The target is a RelE/StbE family addiction module toxin from Parabacteroides.

Target sequence: MEKPLIIKWKRTARKKARVTYAWYKKEMGVRAADKFINDILEATDLLALNPNMGQPIELKTETCKRNYRSFVEHKNHKIIYYVEKETIHIADIWSNSQDPKEFSKRLK

Starting nanobody, numbered sequentially along the chain: EVQLVESGGGLVQPGGSLRLSCAASGFTISEGMMSWVRQAPGKGLEWIGVILSNGNTFYNPSLKSLVTISRDNSKNTLYLQMNSLRAEDTATYYCARIERGFLQSFYSVTMIWGQGTTVTVSS

Predicted structure:
Amino acid sequence: MEKPLIIKWKRTARKKARVTYAWYKKEMGVRAADKFINDILEATDLLALNPNMGQPIELKTETCKRNYRSFVEHKNHKIIYYVEKETIHIADIWSNSQDPKEFSKRLK
Amino acid sequence: EVQLVESGGGLVQPGGSLRLSCAASGFTISEGMMSWVRQAPGKGLEWIGVILSNGNTFYNPSLKSLVTISRDNSKNTLYLQMNSLRAEDTATYYCARIERGFLQSFYSVTMIWGQGTTVTVSS
């Protein structure tokens, strides 16, 4: 059995998680906010064990050198990640309403 | 102390069904991720699937139609239902608890598993 990848959260993903947590806490209460963050963390644990479970993201730009993948965690949220040097990098957390063109601008 | 004890293995004929159990003690199985893996004789470990704390399951695509992971939280017990068994399903089956460890500004995941239960599929 191969060892799980080490998990590192990029700054954008940490900020998105904090903002989304605060929104859930305000709109739905602490239990909903705690469930959101726990579900995200379990999804990243799963991806560290099985990094190919997410779907590859098709990018139209030739400037992106990373192989980004997405994994649906909630029906409204996707975890955006890539693997480098035995580490899984959590790059962003997306809602269903995010424009793919806007996402491509943030990937480098 | 954390313990995982698998049971329910044995001899089964091809085409048969079997349900494995994993009794957990020292922690609550509904508060974290649990997994099943197997090792056929002379082979490496093969991941079967996982159940998340929220109850969602994810499976190895090659096994998805043949297996079901479930749990009974009142008994603190994880189950693996296997159907349409074949000779190549002969293996030792392990349940595992998935844990987080923190390393400075990173974290890592490890598996803690039991001693396993052996399934032999043979005529």
């Amino acid at each position: 059995m191969e060892k799980p990848l080490i998990i590192k959260w990029k700054r954008t993903a940490r900020k998105k998680a904090r903002v989304t947590y605060a929104w859930y806490k305000k709109e739905m209460g602490v239990r909903a906010a705690d469930k959101f963050i726990n579900d995200i963390l379990e999804a990243t644990d799963l991806l560290a064990l099985n990094p190919n479970m997410g779907q590859p993201i098709e990018l139209k730009t030739e400037t992106c050198k990373r192989n980004y993948r997405s994994f649906v965690e909630h029906k409204n949220h996707k975890i955006i990640y890539y693997v480098e040097k035995e580490t899984i990098h959590i790059a962003d957390i997306w809602s269903n309403s995010q424009d793919p063109k806007e996402f491509s601008k943030r990937l480098k | 102390e954390v313990q995982l004890v698998e049971s329910g293995g044995g001899l089964v004929q091809p085409g048969g069904s079997l349900r494995l159990s994993c009794a957990a003690s020292g922690f609550t199985i509904s508060e974290g991720m649990m997994s099943w893996v197997r090792q056929a004789p002379g082979k490496g470990l093969e991941w079967i699937g996982v159940i998340l704390s929220n109850g969602n399951t994810f499976y190895n695509p090659s096994l998805k139609s043949l297996v079901t992971i479930s749990r009974d939280n009142s008994k603190n017990t994880l189950y693996l239902q296997m159907n349409s068994l074949r000779a190549e399903d002969t293996a030792t089956y392990y349940c595992a608890r998935i844990e987080r460890g923190f390393l400075q500004s990173f974290y890592s995941v490890t598996m803690i598993w039991g001693q396993g239960t052996t399934v032999t599929v043979s005529s």

All structures and binding outcomes here are computed predictions, with no affinity measurements behind them.

## Variant 1: p.Met33Asp

The binder's Met33, in CDR1, lies against Glu42, Asp45 and Leu46 on a target helix. The model suggests that p.Met33Asp leaves affinity lower than before, so the parent sequence stands. No reliable pose emerges, but aspartate probably loses hydrophobic packing while bringing a negative charge up to two acidic residues.

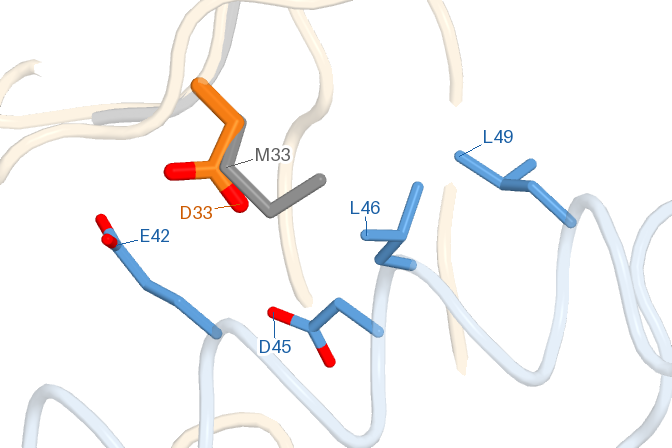
The p.Met33Asp substitution on the parent pose, with the old side chain gray, the new one orange, and target Glu42, Asp45 and Leu46 blue. Each close-up shows one of several predicted models, with close polar atoms joined by dashes; the text goes by what most predictions agree on, which may be fewer bonds.

## Variant 2: p.Ile98Thr + p.Arg100Lys + p.Tyr107Trp

In CDR3, Ile98 touches target Leu49, while Arg100 touches target Leu41 and forms a salt bridge with Asp45. The binder's Tyr107 pairs backbones with target Ile7, rests on Ile7 and Leu41, and hydrogen-bonds to Thr44. According to the prediction, this variant binds worse than the parent sequence. Its placement is uncertain, and no single substitution can be blamed.

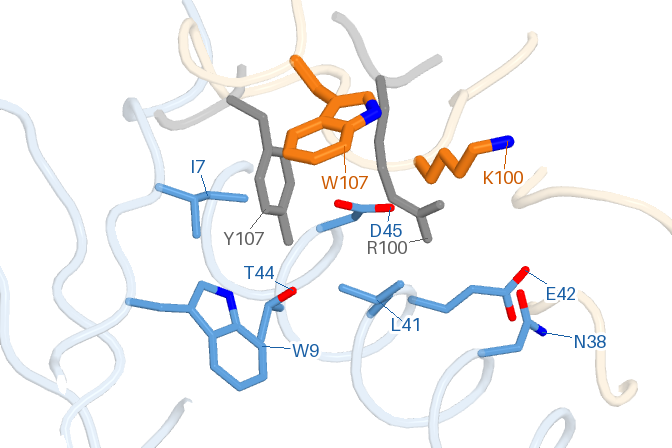
The p.Tyr107Trp and p.Arg100Lys substitutions on the parent pose, near target Ile7, Leu41, Thr44 and Asp45.

## Variant 3: p.Met33Tyr

An aromatic ring replaces the methionine resting on target Glu42, Asp45 and Leu46. Predicted binding under p.Met33Tyr is impaired, and the complex cannot be modelled with confidence. Since aspartate also fares poorly, the site may need a flexible, nonpolar side chain.

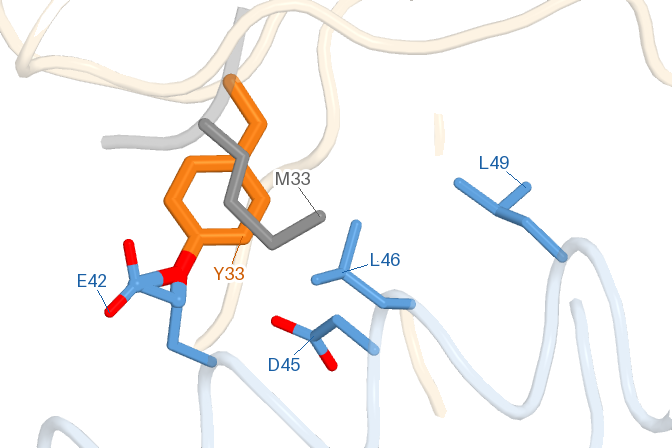
The p.Met33Tyr substitution beside target Glu42, Asp45, Leu46 and Leu49.

## Variant 4: p.Ile98Lys

This substitution puts a positive charge where the binder's Ile98 touches target Leu49. Under p.Ile98Lys, computed affinity holds about steady, and the parent sequence is kept.

The pose shifts, and Lys98 forms a salt bridge with target Asp45. Elsewhere the binder gains contacts with target Glu42, Leu49 and Trp9 and loses others with Met1, Asn38 and Phe71, so gains and losses plausibly cancel.

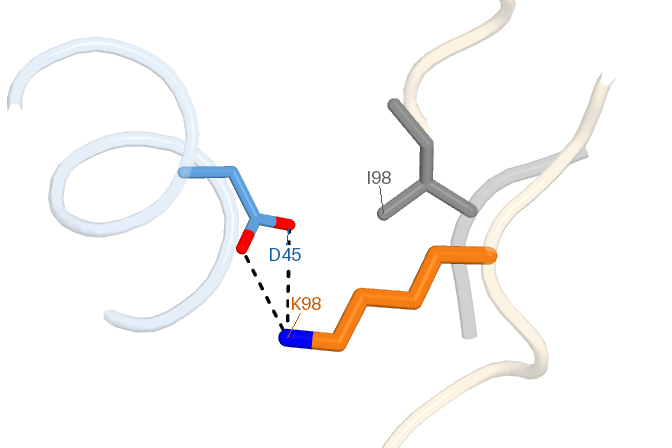
The p.Ile98Lys substitution near target Asp45, with the parent laid onto the new pose.

## Variant 5: p.Leu52Tyr + p.Phe58Tyr + p.Tyr107Phe

In CDR2, Leu52 grazes target Glu42, and Phe58 lies on target Leu46, Met53 and Phe71. In CDR3, Tyr107 meets target Ile7, Leu41 and Thr44. The model suggests that these substitutions leave affinity lower than before, with no dependable pose. Removing the Tyr107 hydroxyl could matter, but its effect is not isolated.

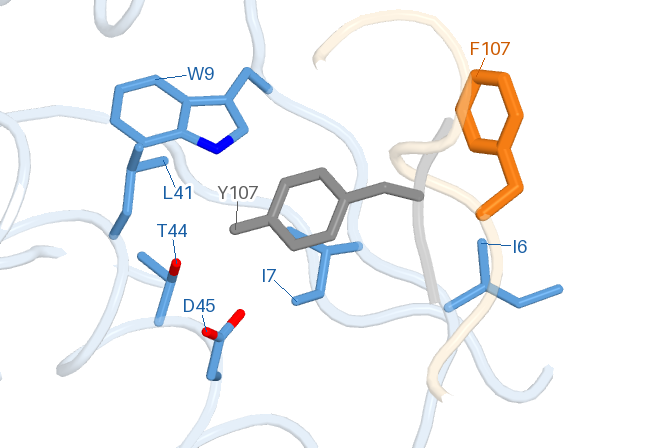
The p.Tyr107Phe substitution on the parent pose, with target Ile7, Leu41 and Thr44.

## Variant 6: p.Arg100Lys + p.Thr110Leu + p.Met111Tyr

Within CDR3, Arg100 engages target Leu41 and Asp45, Thr110 has no consistent partner, and Met111 touches target Met1 and Leu49. The variant is predicted to bind worse than the parent sequence. Its structure is too uncertain to show why. Lysine keeps arginine's charge but lacks its reach and broad hydrogen-bonding head, which is one possible contributor.

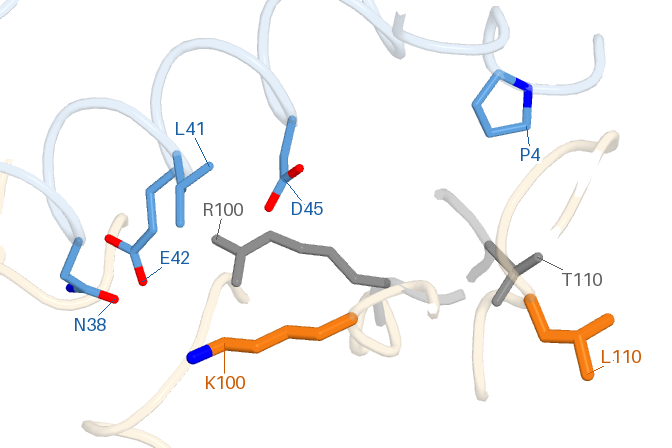
The p.Arg100Lys and p.Thr110Leu substitutions on the parent pose, with target Pro4, Leu41 and Asp45.

## Variant 7: p.Tyr107Asn

Here the binder's Tyr107 changes alone. It spans the target's strand at Ile7 and its helix at Leu41 and Thr44. Modelled binding under p.Tyr107Asn is impaired, and no clear binding geometry results. Asparagine can still hydrogen-bond, but it is probably too short to fill the space between strand and helix.

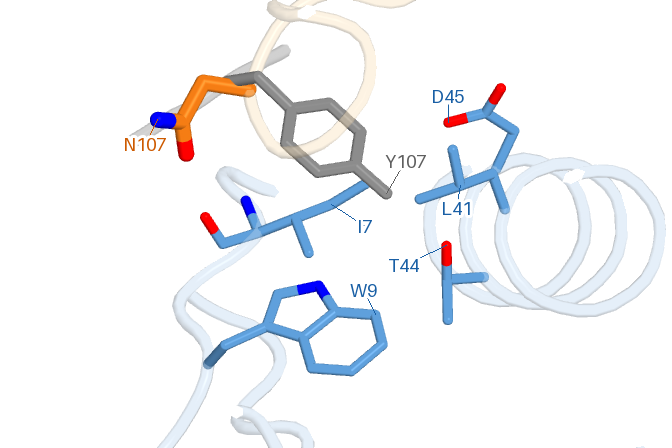
The p.Tyr107Asn substitution among target Ile7, Trp9, Leu41 and Thr44.

## Variant 8: p.Ser53Tyr

Ser53, in CDR2, hydrogen-bonds to target Asn38 and Glu42, and its backbone also bonds to Glu42. Under p.Ser53Tyr, predicted affinity goes down. The binder cannot be placed reliably, though a likely cause is that tyrosine holds its hydroxyl too far out to reproduce serine's close bonds.

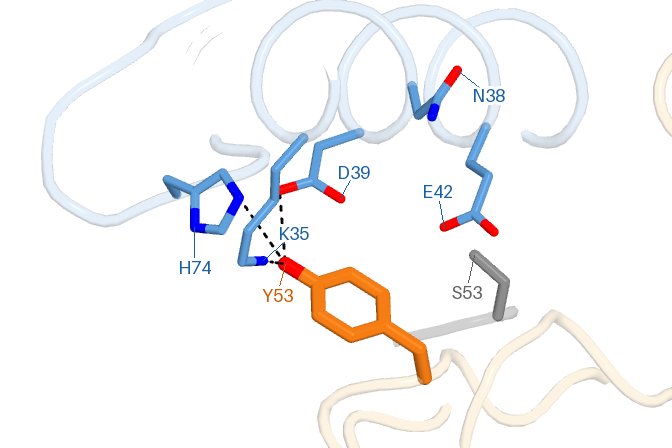
The p.Ser53Tyr substitution near target Asn38, Asp39 and Glu42.

## Variant 9: p.Phe58His

The binder's Phe58 covers a hydrophobic patch formed by target Leu46, Met53 and Phe71. The model suggests that p.Phe58His leaves affinity higher than before, and this variant becomes the parent sequence.

His58 keeps that packing and adds a hydrogen bond to target Glu73. The binder's Asn54 and Asn56 now also bond to Glu73, and Leu52 leans on it, although Tyr107 loses its bond to target Thr44. A ring with a polar edge seems to suit this boundary between hydrophobic and acidic surface.

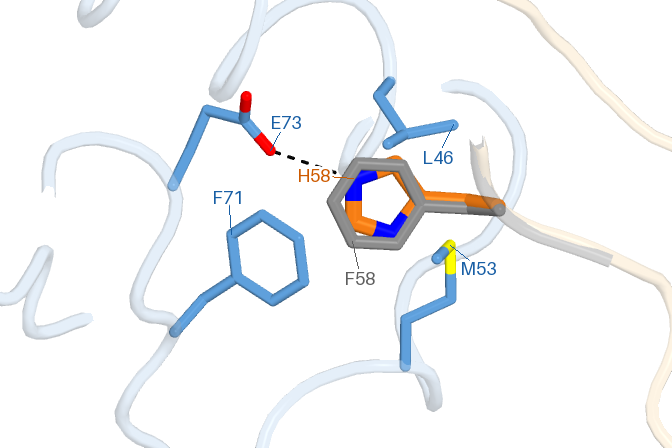
The p.Phe58His substitution with target Leu46, Met53, Phe71 and Glu73.

## Variant 10: p.Leu52Phe + p.Ser105Trp + p.Phe106Thr

The binder's Leu52 touches target Glu73. In CDR3, Ser105 makes no lasting contact and Phe106 rests on target Ile6. According to the prediction, this variant binds far better than the parent sequence, and all three substitutions are carried forward.

Phe52 spreads across target Glu42, Ala43, Leu46 and Glu73. Trp105 pairs backbones with target Trp9 and lies against Trp9 and Arg14, whereas Thr106 only skims the target strand. The binder also gains hydrogen bonds to target Asp39, Trp9 and Thr44, while His58 leaves target Met53. The new rings plausibly cover underused surface, but the credit cannot be divided here.

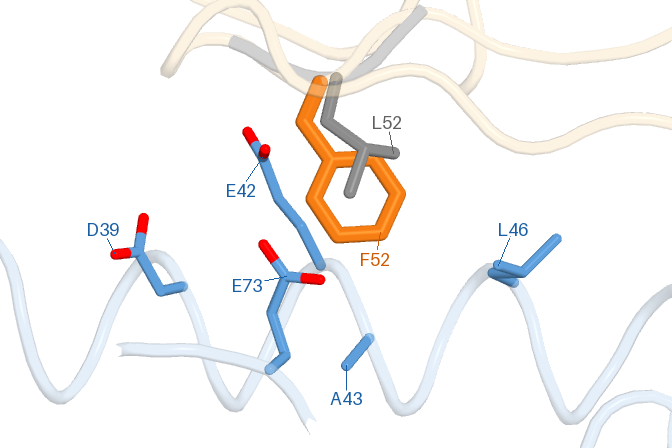
The p.Leu52Phe substitution with target Glu42, Ala43, Leu46 and Glu73.

## Variant 11: p.Phe52Ser

This substitution removes the ring covering target Glu42, Ala43, Leu46 and Glu73. Predicted binding under p.Phe52Ser is impaired. Ser52 hardly reaches target Glu42, and the binder's His58 trades target Phe71 for Met53. This single change supports the idea that packing by Phe52 matters.

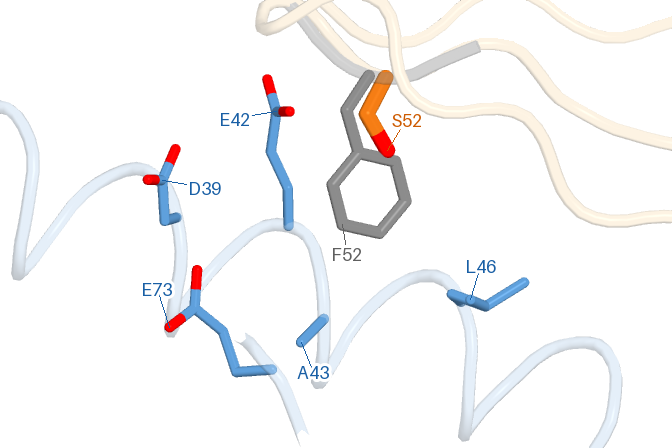
The p.Phe52Ser substitution facing target Glu42, Ala43, Leu46 and Glu73.

## Variant 12: p.Phe52Trp + p.Ser53His + p.Arg100Lys

All three binder residues meet the target helix: Phe52 around Ala43, Ser53 at Asn38 and Glu42, and Arg100 at Leu41 and Asp45. Under these substitutions, computed affinity goes down sharply.

Trp52 leaves target Glu42 and Leu46 for Phe71 and His74. His53 bonds to target Asp39 and Glu42, while Lys100 merely brushes target Asn38 and forms no salt bridge. The binder's Met33 also loses target Asp45. Extra bulk in CDR2 and the missing salt bridge may both contribute.

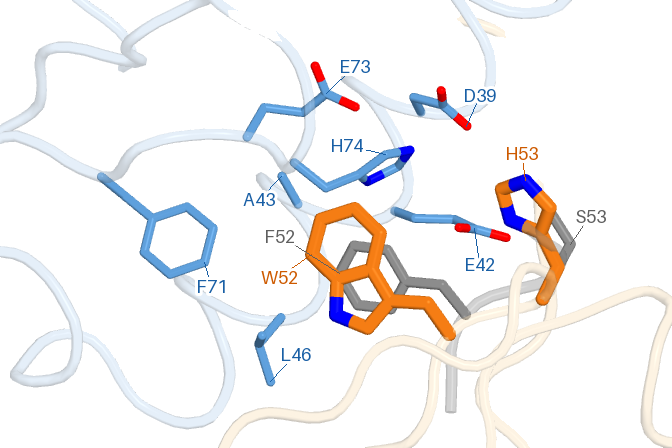
The p.Phe52Trp and p.Ser53His substitutions with target Asp39, Glu42, Phe71 and His74.

## Variant 13: p.His58Ile

The binder's His58 touches target Leu46 and Phe71 and hydrogen-bonds to Glu73. The model suggests that p.His58Ile leaves affinity lower than before. Ile58 contacts target Met53 and Phe71 but gives up Leu46 and Glu73, and the binder's Phe52 loses target Ala43. A branched, wholly nonpolar side chain apparently fits less well than a polar ring.

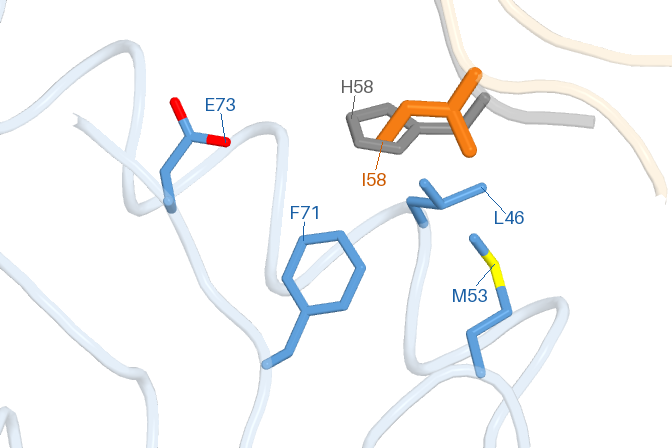
The p.His58Ile substitution beside target Leu46, Met53, Phe71 and Glu73.

## Variant 14: p.Phe52Glu

An acid replaces the ring lying on target Glu42, Ala43, Leu46 and Glu73. According to the prediction, the p.Phe52Glu variant binds worse than the parent sequence. Glu52 makes only glancing contact with the helix. Lost packing, perhaps compounded by charge repulsion, seems to outweigh the binder's new contacts with target His74 and Met53.

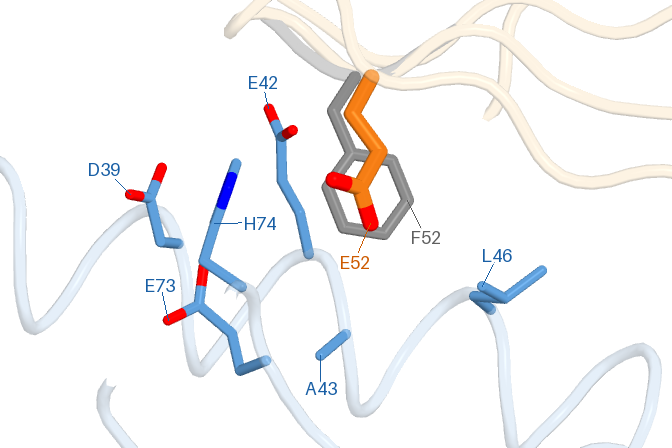
The p.Phe52Glu substitution near target Asp39, Glu42, Leu46 and Glu73.

## Variant 15: p.Phe52His + p.Trp105Asp + p.Val109Asn

The binder's Phe52 covers the target helix and Glu73, Trp105 meets target Trp9 and Arg14, and Val109 in CDR3 touches target Pro4, Asp45 and Leu49. Predicted binding under these substitutions is roughly preserved, and the parent sequence stays.

His52 still lies on target Glu42 and Leu46 and hydrogen-bonds to Glu42. Asp105 keeps the backbone pairing with target Trp9 and forms a salt bridge with Arg14, while Asn109 bonds to target Asp45. Well-matched polar contacts may offset the lost packing, although a helpful substitution could be masking a harmful one.

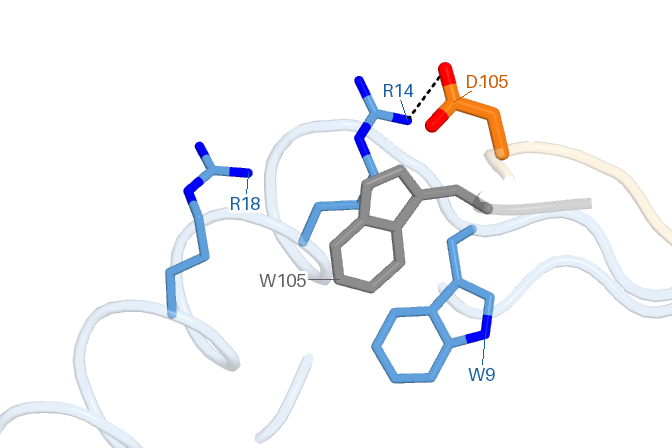
The p.Trp105Asp substitution with target Trp9, Arg14 and Arg18.

## Variant 16: p.His58Tyr

A larger ring replaces the histidine that touches target Leu46 and Phe71 and bonds to Glu73. Under p.His58Tyr, modelled affinity holds about steady, and His58 is retained. Tyr58 keeps the packing without the hydrogen bond. That bond therefore appears dispensable, and it cannot safely be taken as the whole reason for histidine's earlier advantage over phenylalanine.

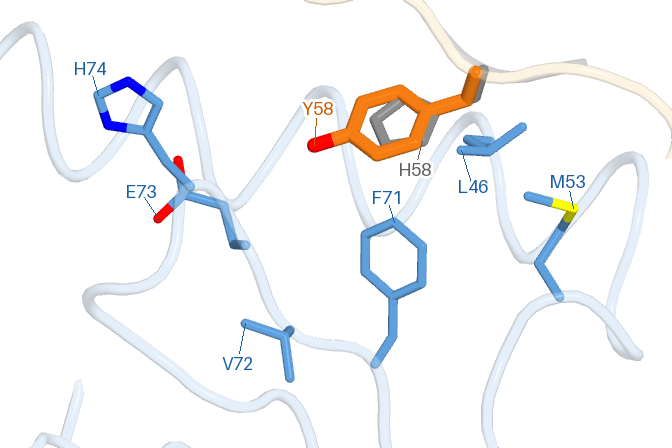
The p.His58Tyr substitution among target Leu46, Met53, Phe71 and Glu73.

## Variant 17: p.Ser53His + p.Asn56Ile + p.Thr106Arg

In CDR2, Ser53 bonds to target Asn38 and Glu42, and Asn56 to target Glu73. In CDR3, Thr106 skims target Ile6, Ile7 and Lys8. The model suggests that this combination leaves affinity lower than before.

His53 holds target Glu42 but loses Asn38, and Ile56 exchanges its hydrogen bond for contact with target His74. Arg106 rests on target Ile6 but brings its positive charge close to Lys8. Any of these could contribute to the decline.

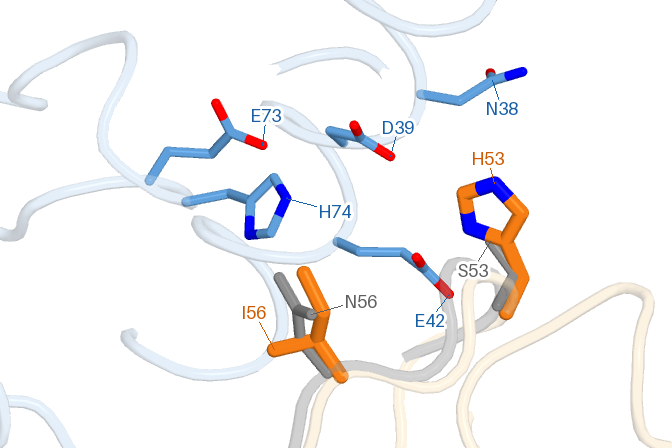
The p.Ser53His and p.Asn56Ile substitutions with target Asn38, Glu42, Glu73 and His74.

## Variant 18: p.Thr106Pro

The binder's Thr106 sits loosely over target Ile6, Ile7 and Lys8. According to the prediction, the p.Thr106Pro variant binds better than the parent sequence, and the substitution is kept.

Pro106 settles against target Ile6 and Lys8, although Trp105 loses its backbone bond to target Trp9 and Tyr107 its bond to target Thr44. Closer packing and a stiffer loop may more than repay those losses.

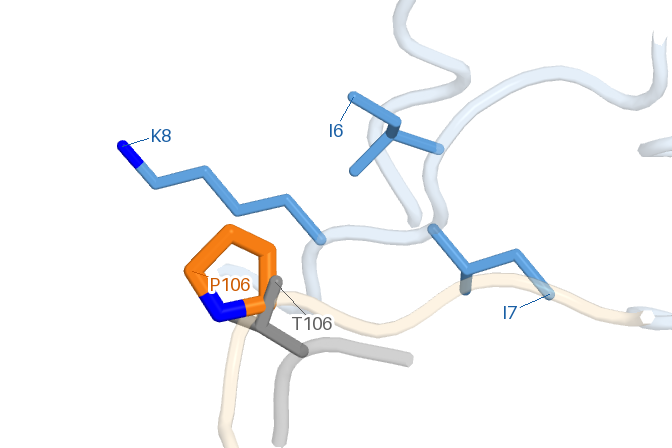
The p.Thr106Pro substitution over target Ile6, Ile7 and Lys8.

## The best design and what the target favors

The best design carries p.Leu52Phe + p.Phe58His + p.Ser105Trp + p.Phe106Pro. It is predicted to bind far better than the starting nanobody, and its interface is modelled with confidence.

Final sequence: EVQLVESGGGLVQPGGSLRLSCAASGFTISEGMMSWVRQAPGKGLEWIGVIFSNGNTHYNPSLKSLVTISRDNSKNTLYLQMNSLRAEDTATYYCARIERGFLQWPYSVTMIWGQGTTVTVSS

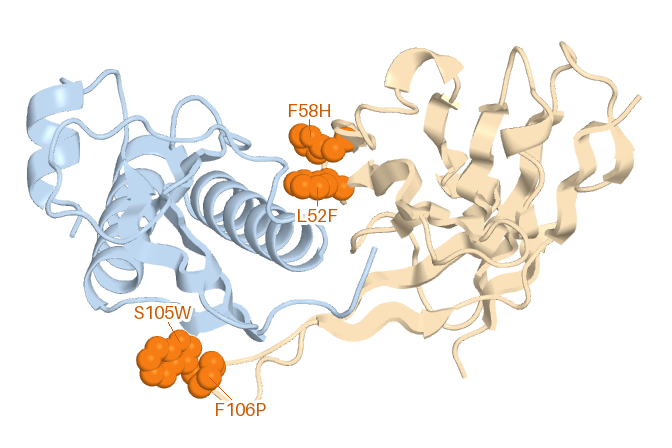
The final complex, with the target pale blue, the binder pale orange, and side chains that differ from the start as orange spheres.

The predictions favor a binder that covers the hydrophobic residues of the target helix while giving its acids polar partners. That means flexible, nonpolar Met33, small hydrogen-bonding Ser53, and Arg100 paired with target Asp45, though Arg100 is only ever changed alongside other residues. The binder's Trp47, Val50, Ile98, Val109 and Met111 complete the packing around target Leu46 and Leu49, and lysine is tolerated at position 98.

In CDR2, the predictions favor phenylalanine at 52 and a polar ring, histidine or tyrosine, at 58, with Asn54 and Asn56 bonding to target Glu73. Along the target strand, they favor Pro106 and Tyr107, together with a residue at 105 that engages target Arg14, as tryptophan does and aspartate does in one combination.

They disfavor acids at binder positions 33 and 52, tyrosine at 33 or 53, and replacing the rings at 52, 58 or 107 with nonaromatic side chains. Lysine at 100, histidine at 53 and arginine at 106 also warrant caution, since each appears only in combinations predicted to bind worse.